# Nanobody variants against a Photorhabdus HNH/Endo VII nuclease toxin protein

The target is an HNH/Endo VII superfamily nuclease toxins domain-containing protein from Photorhabdus.

Target sequence: MSWIDPLGLAGCNAQFNSRKAALRAAKKDAGIPMVQQPSHVELVPLTDRNGRNILGENHLPIKTREYTFTRPNRENIVIQDHSPGHIYGPPGTPGNQGPHFNVRPIGDTRNGSVAGTLEHYSF

Starting nanobody (both chains are numbered sequentially): QLQLVESGGGLVQAGGSLRLSCTASGRGYYMGWFRQGPGKEREFVALIRWYSGSTYYADSVKGRFTISRDNAKNTLYLQMNSLKSEDTAVYYCAAAAYSSTSSDKWDYWGKGTRVTVSS

Every structure and binding effect described here is predicted by computation, not measured.

## The CDR3 and CDR2 loops

The first variant carries S99D. Binder Ser99 hydrogen-bonds to the backbone of target Ile106, Asp108, Thr109 and Arg110. The edit is predicted to impair binding severely, so the starting nanobody remains the working design. No reliable complex emerges, perhaps because aspartate adds a charge and cannot donate a hydrogen bond as the serine hydroxyl does.

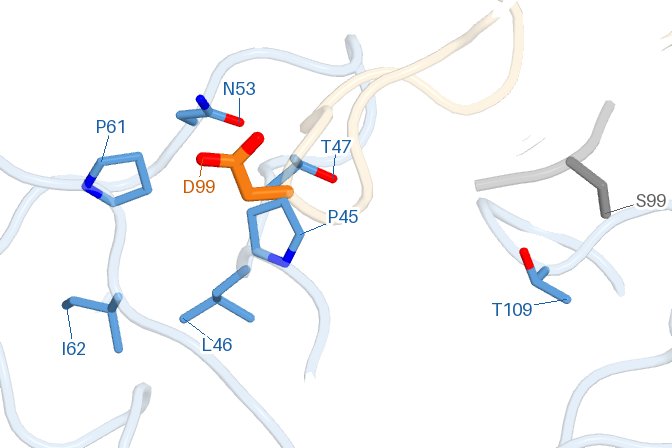
S99D laid onto the earlier pose, with the old side chain gray, the new one orange and target residues, including Pro45, Thr47 and Thr109, blue. In every panel, a dashed line is a polar contact in that particular model; the text follows the consensus of the predictions, so the two can differ.

Binder Arg49 forms salt bridges with target Glu42 and Glu66 and a hydrogen bond with Thr68. Its replacement in R49W is far inferior by the score, and the nanobody cannot be placed with confidence. A neutral ring is probably a poor partner for these carboxylates.

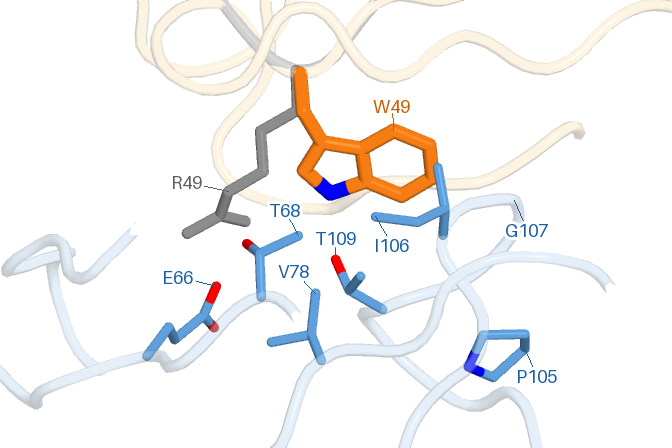
R49W laid onto the earlier pose, near target Glu66, Thr68 and Ile106.

S102N changes a binder serine with no steady target contact. The edit is predicted to be harmless but brings no gain and is not kept. The asparagine also finds no partner, which may explain the result, although binder Tyr29 loses its hydrogen bond to target Leu43 and binder Tyr98 its contact with target Val44.

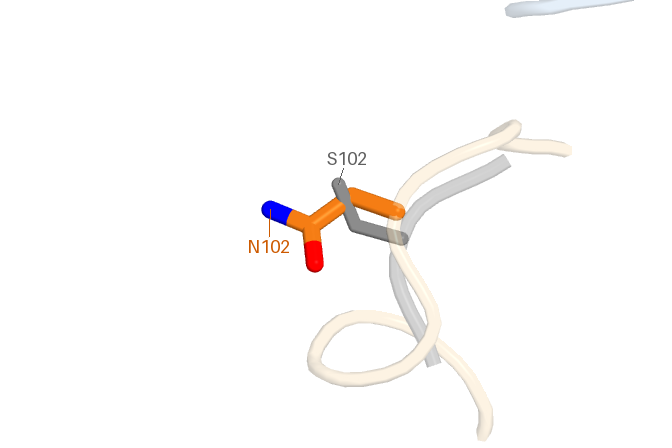
S102N, with no target residue close enough to draw.

In S54Q, glutamine replaces a binder serine that hydrogen-bonds to target Asn76 and rests against Ile106. Predicted binding is about the same, and the serine stays. The glutamine bonds to target Ser39 and touches Thr68, plausibly an even trade. Binder Tyr29 again loses its bond to target Leu43.

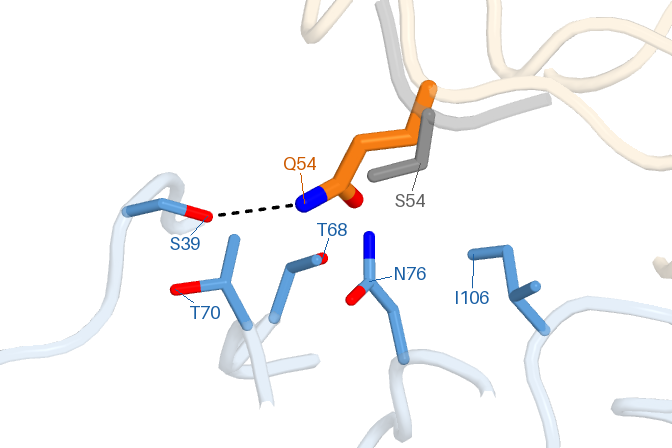
S54Q with target Ser39, Thr68, Asn76 and Ile106.

## Where CDR3 meets target Pro45 and Asn50

Y98I replaces binder Tyr98, which lies against target Val44, Pro45, Thr109 and Arg110 and hydrogen-bonds to the Pro45 backbone. The edit is predicted to improve binding and enters the working design. Ile98 contacts target Thr47, Gly51 and Arg110. Elsewhere, binder Tyr56, Ser99 and Lys105 gain contacts with target Ile106, Gly107 and Asn50, respectively. Binder Tyr29 gives up its bond to target Leu43, and binder Arg49 its bond to target Thr68 and its packing against Glu66. The smaller side chain may let the whole nanobody settle differently.

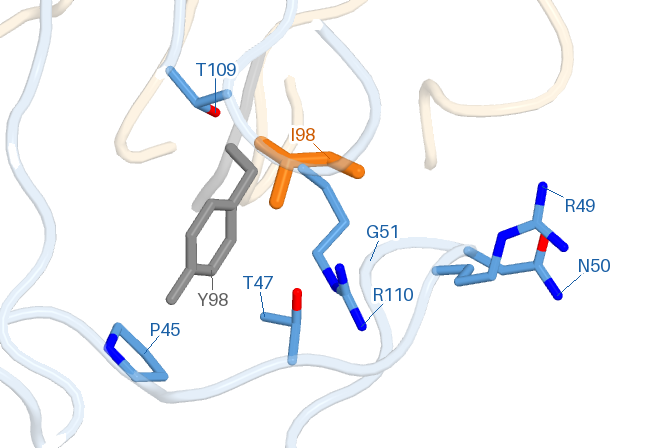
Y98I with target Pro45, Thr47, Gly51 and Arg110.

The next edit, K105L, alters the binder lysine now touching target Asn50. It is expected to hurt greatly and leaves the binding mode uncertain. Leucine may suit this polar loop poorly, though the lost contact alone hardly explains so large an effect.

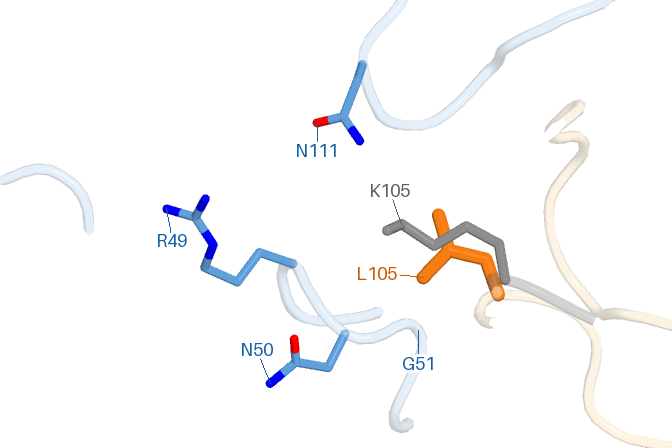
K105L with target Asn50, Gly51 and Asn111.

## The edge of CDR2 and the CDR1 loop

Binder Tyr56 lies across target Glu75, Ile106 and Gly107, and Y56Q exchanges its ring for a flexible amide. This variant scores far below the working design and yields no dependable pose. Glutamine probably cannot supply the broad, flat surface that these loop residues rest on.

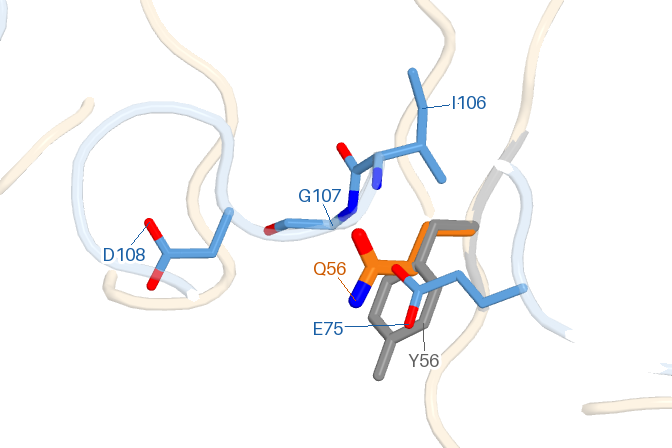
Y56Q laid onto the earlier pose, near target Glu75, Ile106 and Gly107.

Y29R changes binder Tyr29, which at this stage touches target Glu42, Val44 and Pro45. The variant is superior by the score and becomes the working design, with Y98I retained. Arg29 keeps the Val44 contact and forms a salt bridge with Glu42, while binder Lys105 shifts from packing against target Asn50 to hydrogen bonding with it. A positive charge beside the acidic strands is a likely source of the gain.

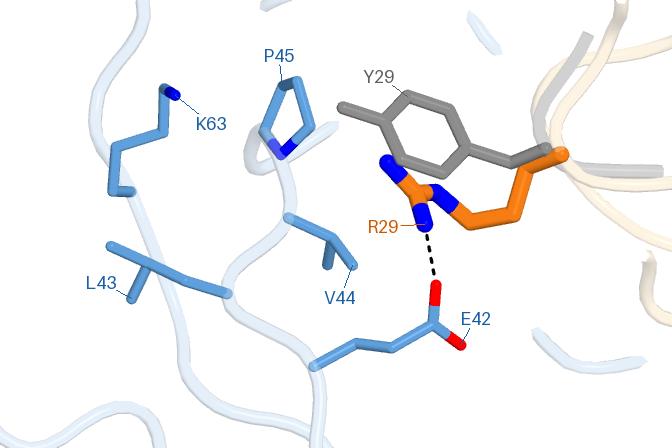
Y29R with target Glu42, Val44 and Pro45.

R29S then puts serine in place of that arginine, the partner of target Glu42 and Val44. The edit is predicted to be very harmful, so binder Arg29 stays. No convincing complex is modelled; serine is uncharged and presumably too short to reach either partner.

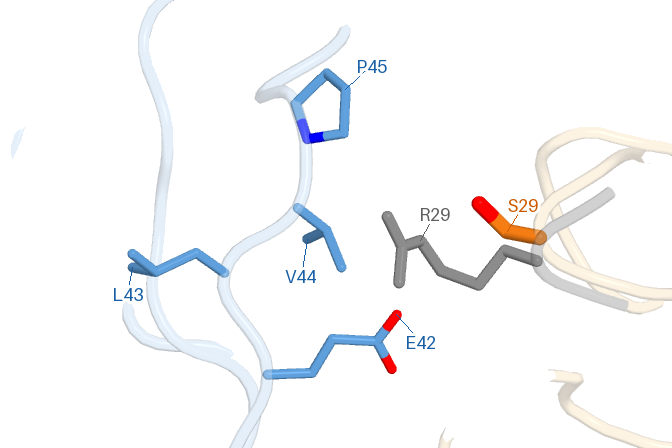
R29S with target Glu42, Val44 and Pro45.

## Around the target's Ile106 loop

S99L returns to binder Ser99, which now touches target Gly107 and bonds to the backbone of Ile106, Asp108 and Thr109. A large loss of binding is predicted, and the edit is dropped. The pose is unresolved, but leucine has no hydroxyl for these bonds and may crowd the loop.

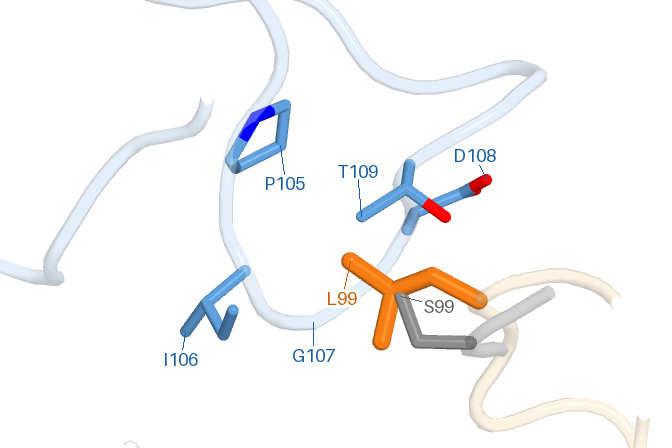
S99L laid onto the earlier pose, near target Pro105 through Thr109.

S99Y offers the same target backbone a hydroxyl on a much larger side chain. This too is expected to hurt badly, with no trustworthy placement. Together, the aspartate, leucine and tyrosine results suggest that the site needs a hydrogen-bond donor that is also small.

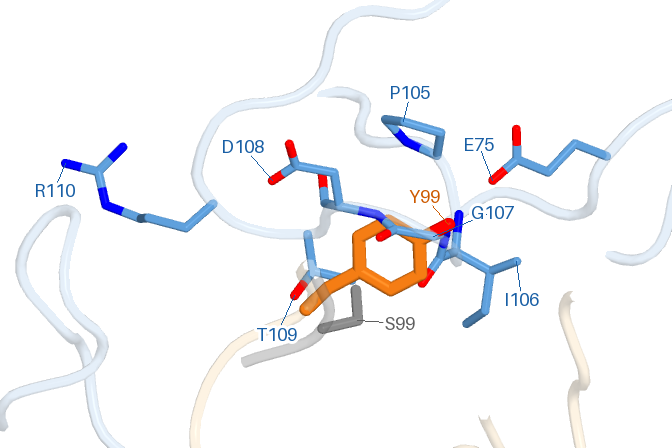
S99Y laid onto the earlier pose, near target Glu75 and Pro105 through Arg110.

With S54E, glutamate replaces the binder serine that contacts target Asn76 and Ile106. The variant is far inferior by the score and is set aside. Its contacts cannot be assigned reliably. The similarly sized glutamine is tolerated, albeit in the starting design, so the likely cause is negative charge near a target face bearing Glu42, Glu66 and Glu75.

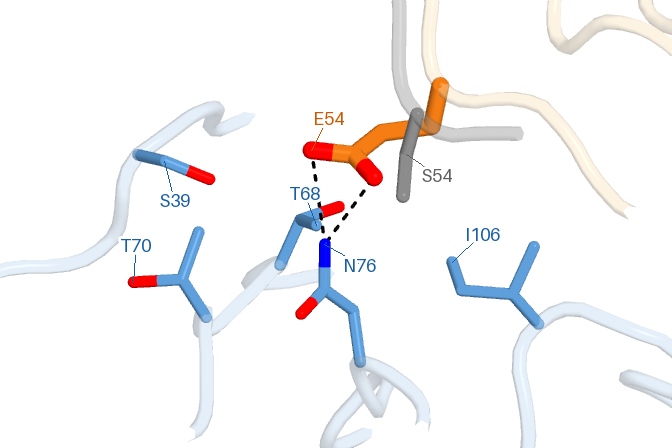
S54E with target Ser39, Thr68, Asn76 and Ile106.

## The base of CDR3 and the framework

D107E lengthens binder Asp107, which forms a salt bridge with target Arg52. The edit is expected neither to help nor to hurt, and the aspartate is retained. Glutamate makes no steady target contact, suggesting that this bridge contributes little.

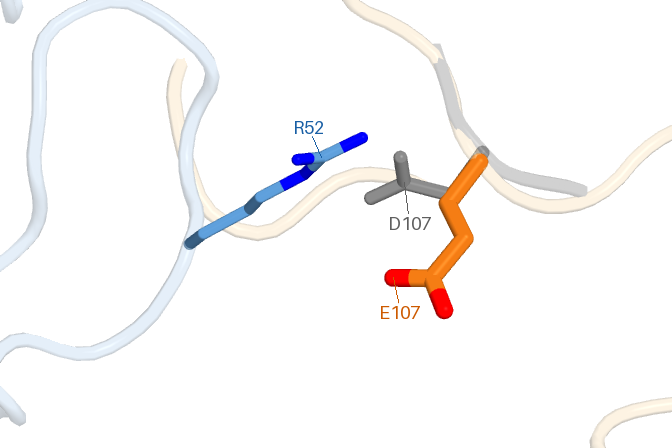
D107E with target Arg52.

Binder Leu47, which only grazes target Ile106 and Gly107, is the site of L47R. The edit is predicted to impair binding sharply, and no clear pose results. Such light contacts do not explain the loss, though a long, charged side chain may be hard to accommodate here.

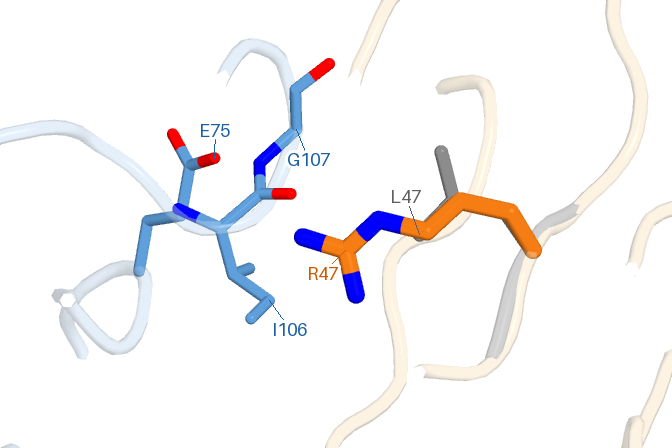
L47R laid onto the earlier pose, near target Glu75, Ile106 and Gly107.

## Facing the target's strands

R49Y revisits binder Arg49, now paired with target Glu42 and Glu66 and resting against Ile106. By the score, the variant falls far short of the working design. It has no well-defined pose, and a tyrosine hydroxyl seems unable to stand in for the positive charge.

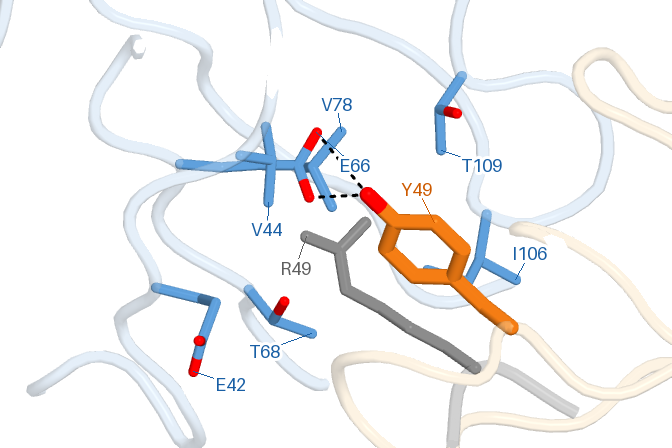
R49Y with target Glu42, Glu66 and Ile106.

R49I presents those same target residues with a compact, branched hydrocarbon. It is also predicted to be very harmful, with the placement again uncertain. Tryptophan, tyrosine and isoleucine differ in shape but are all neutral, which points to the missing salt bridges as the common cause.

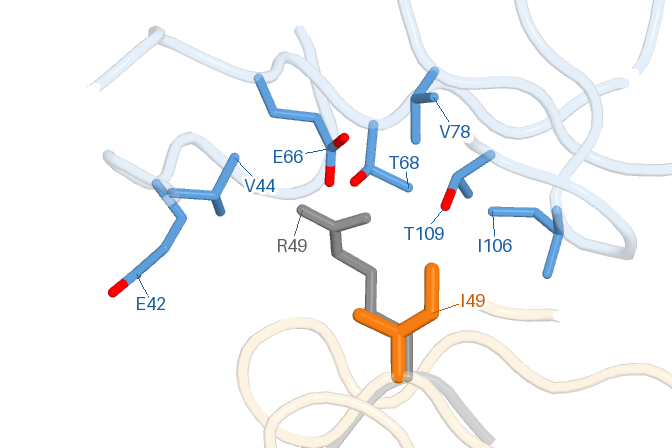
R49I with target Glu42, Glu66 and Ile106.

Y51N replaces binder Tyr51, whose ring sits against target His40 and Glu42. The edit is predicted to be helpful and joins the working design. Asn51 preserves both contacts and adds a hydrogen bond to Glu42, so its small amide probably matches this polar patch better than the ring does.

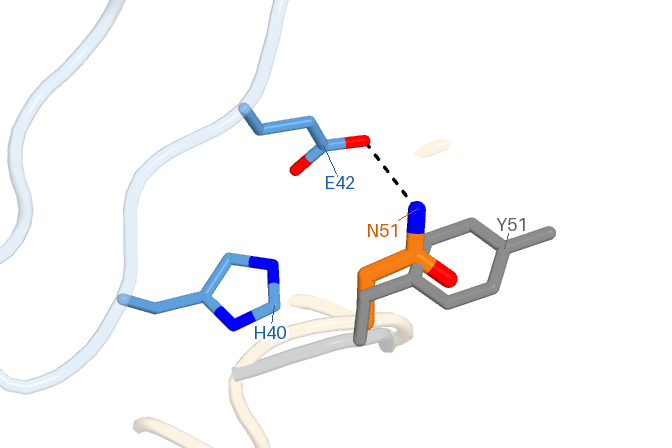
Y51N with target His40 and Glu42.

## The whole interface

The best design overall is Y29R/Y51N/Y98I: QLQLVESGGGLVQAGGSLRLSCTASGRGRYMGWFRQGPGKEREFVALIRWNSGSTYYADSVKGRFTISRDNAKNTLYLQMNSLKSEDTAVYYCAAAAISSTSSDKWDYWGKGTRVTVSS

It is far superior to the start by the score, and its interface is predicted with moderate confidence. In this model binder Arg29 still touches target Val44, but its salt bridge to Glu42 is absent, so that explanation for Y29R remains tentative.

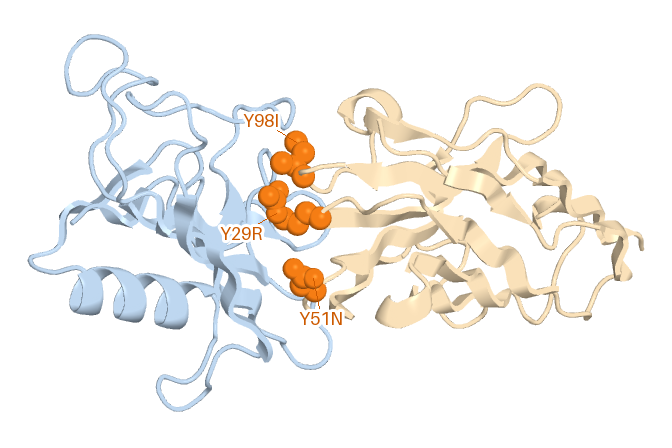
The final complex, with the target pale blue, the binder pale orange and the side chains of Y29R/Y51N/Y98I as orange spheres.

Opposite the target's acidic strands, the predictions favor positive charge and hydrogen-bond donors: binder Arg49 for target Glu42 and Glu66, binder Asn51 for target His40 and Glu42, and the long binder Arg29 beside target Val44. Along the target loop from Ile106 to Arg110, they favor the binder's small Ser99 for backbone hydrogen bonds, its aromatic Tyr56 for packing, and isoleucine over tyrosine at position 98. Binder position 54 accepts neutral, polar serine or glutamine, and binder Lys105 is preferred to leucine beside target Asn50.

On the binder, the predictions argue against neutral replacements for Arg49, bulk or negative charge at 99, glutamate at 54, arginine at 47, serine at 29 and loss of the ring at 56.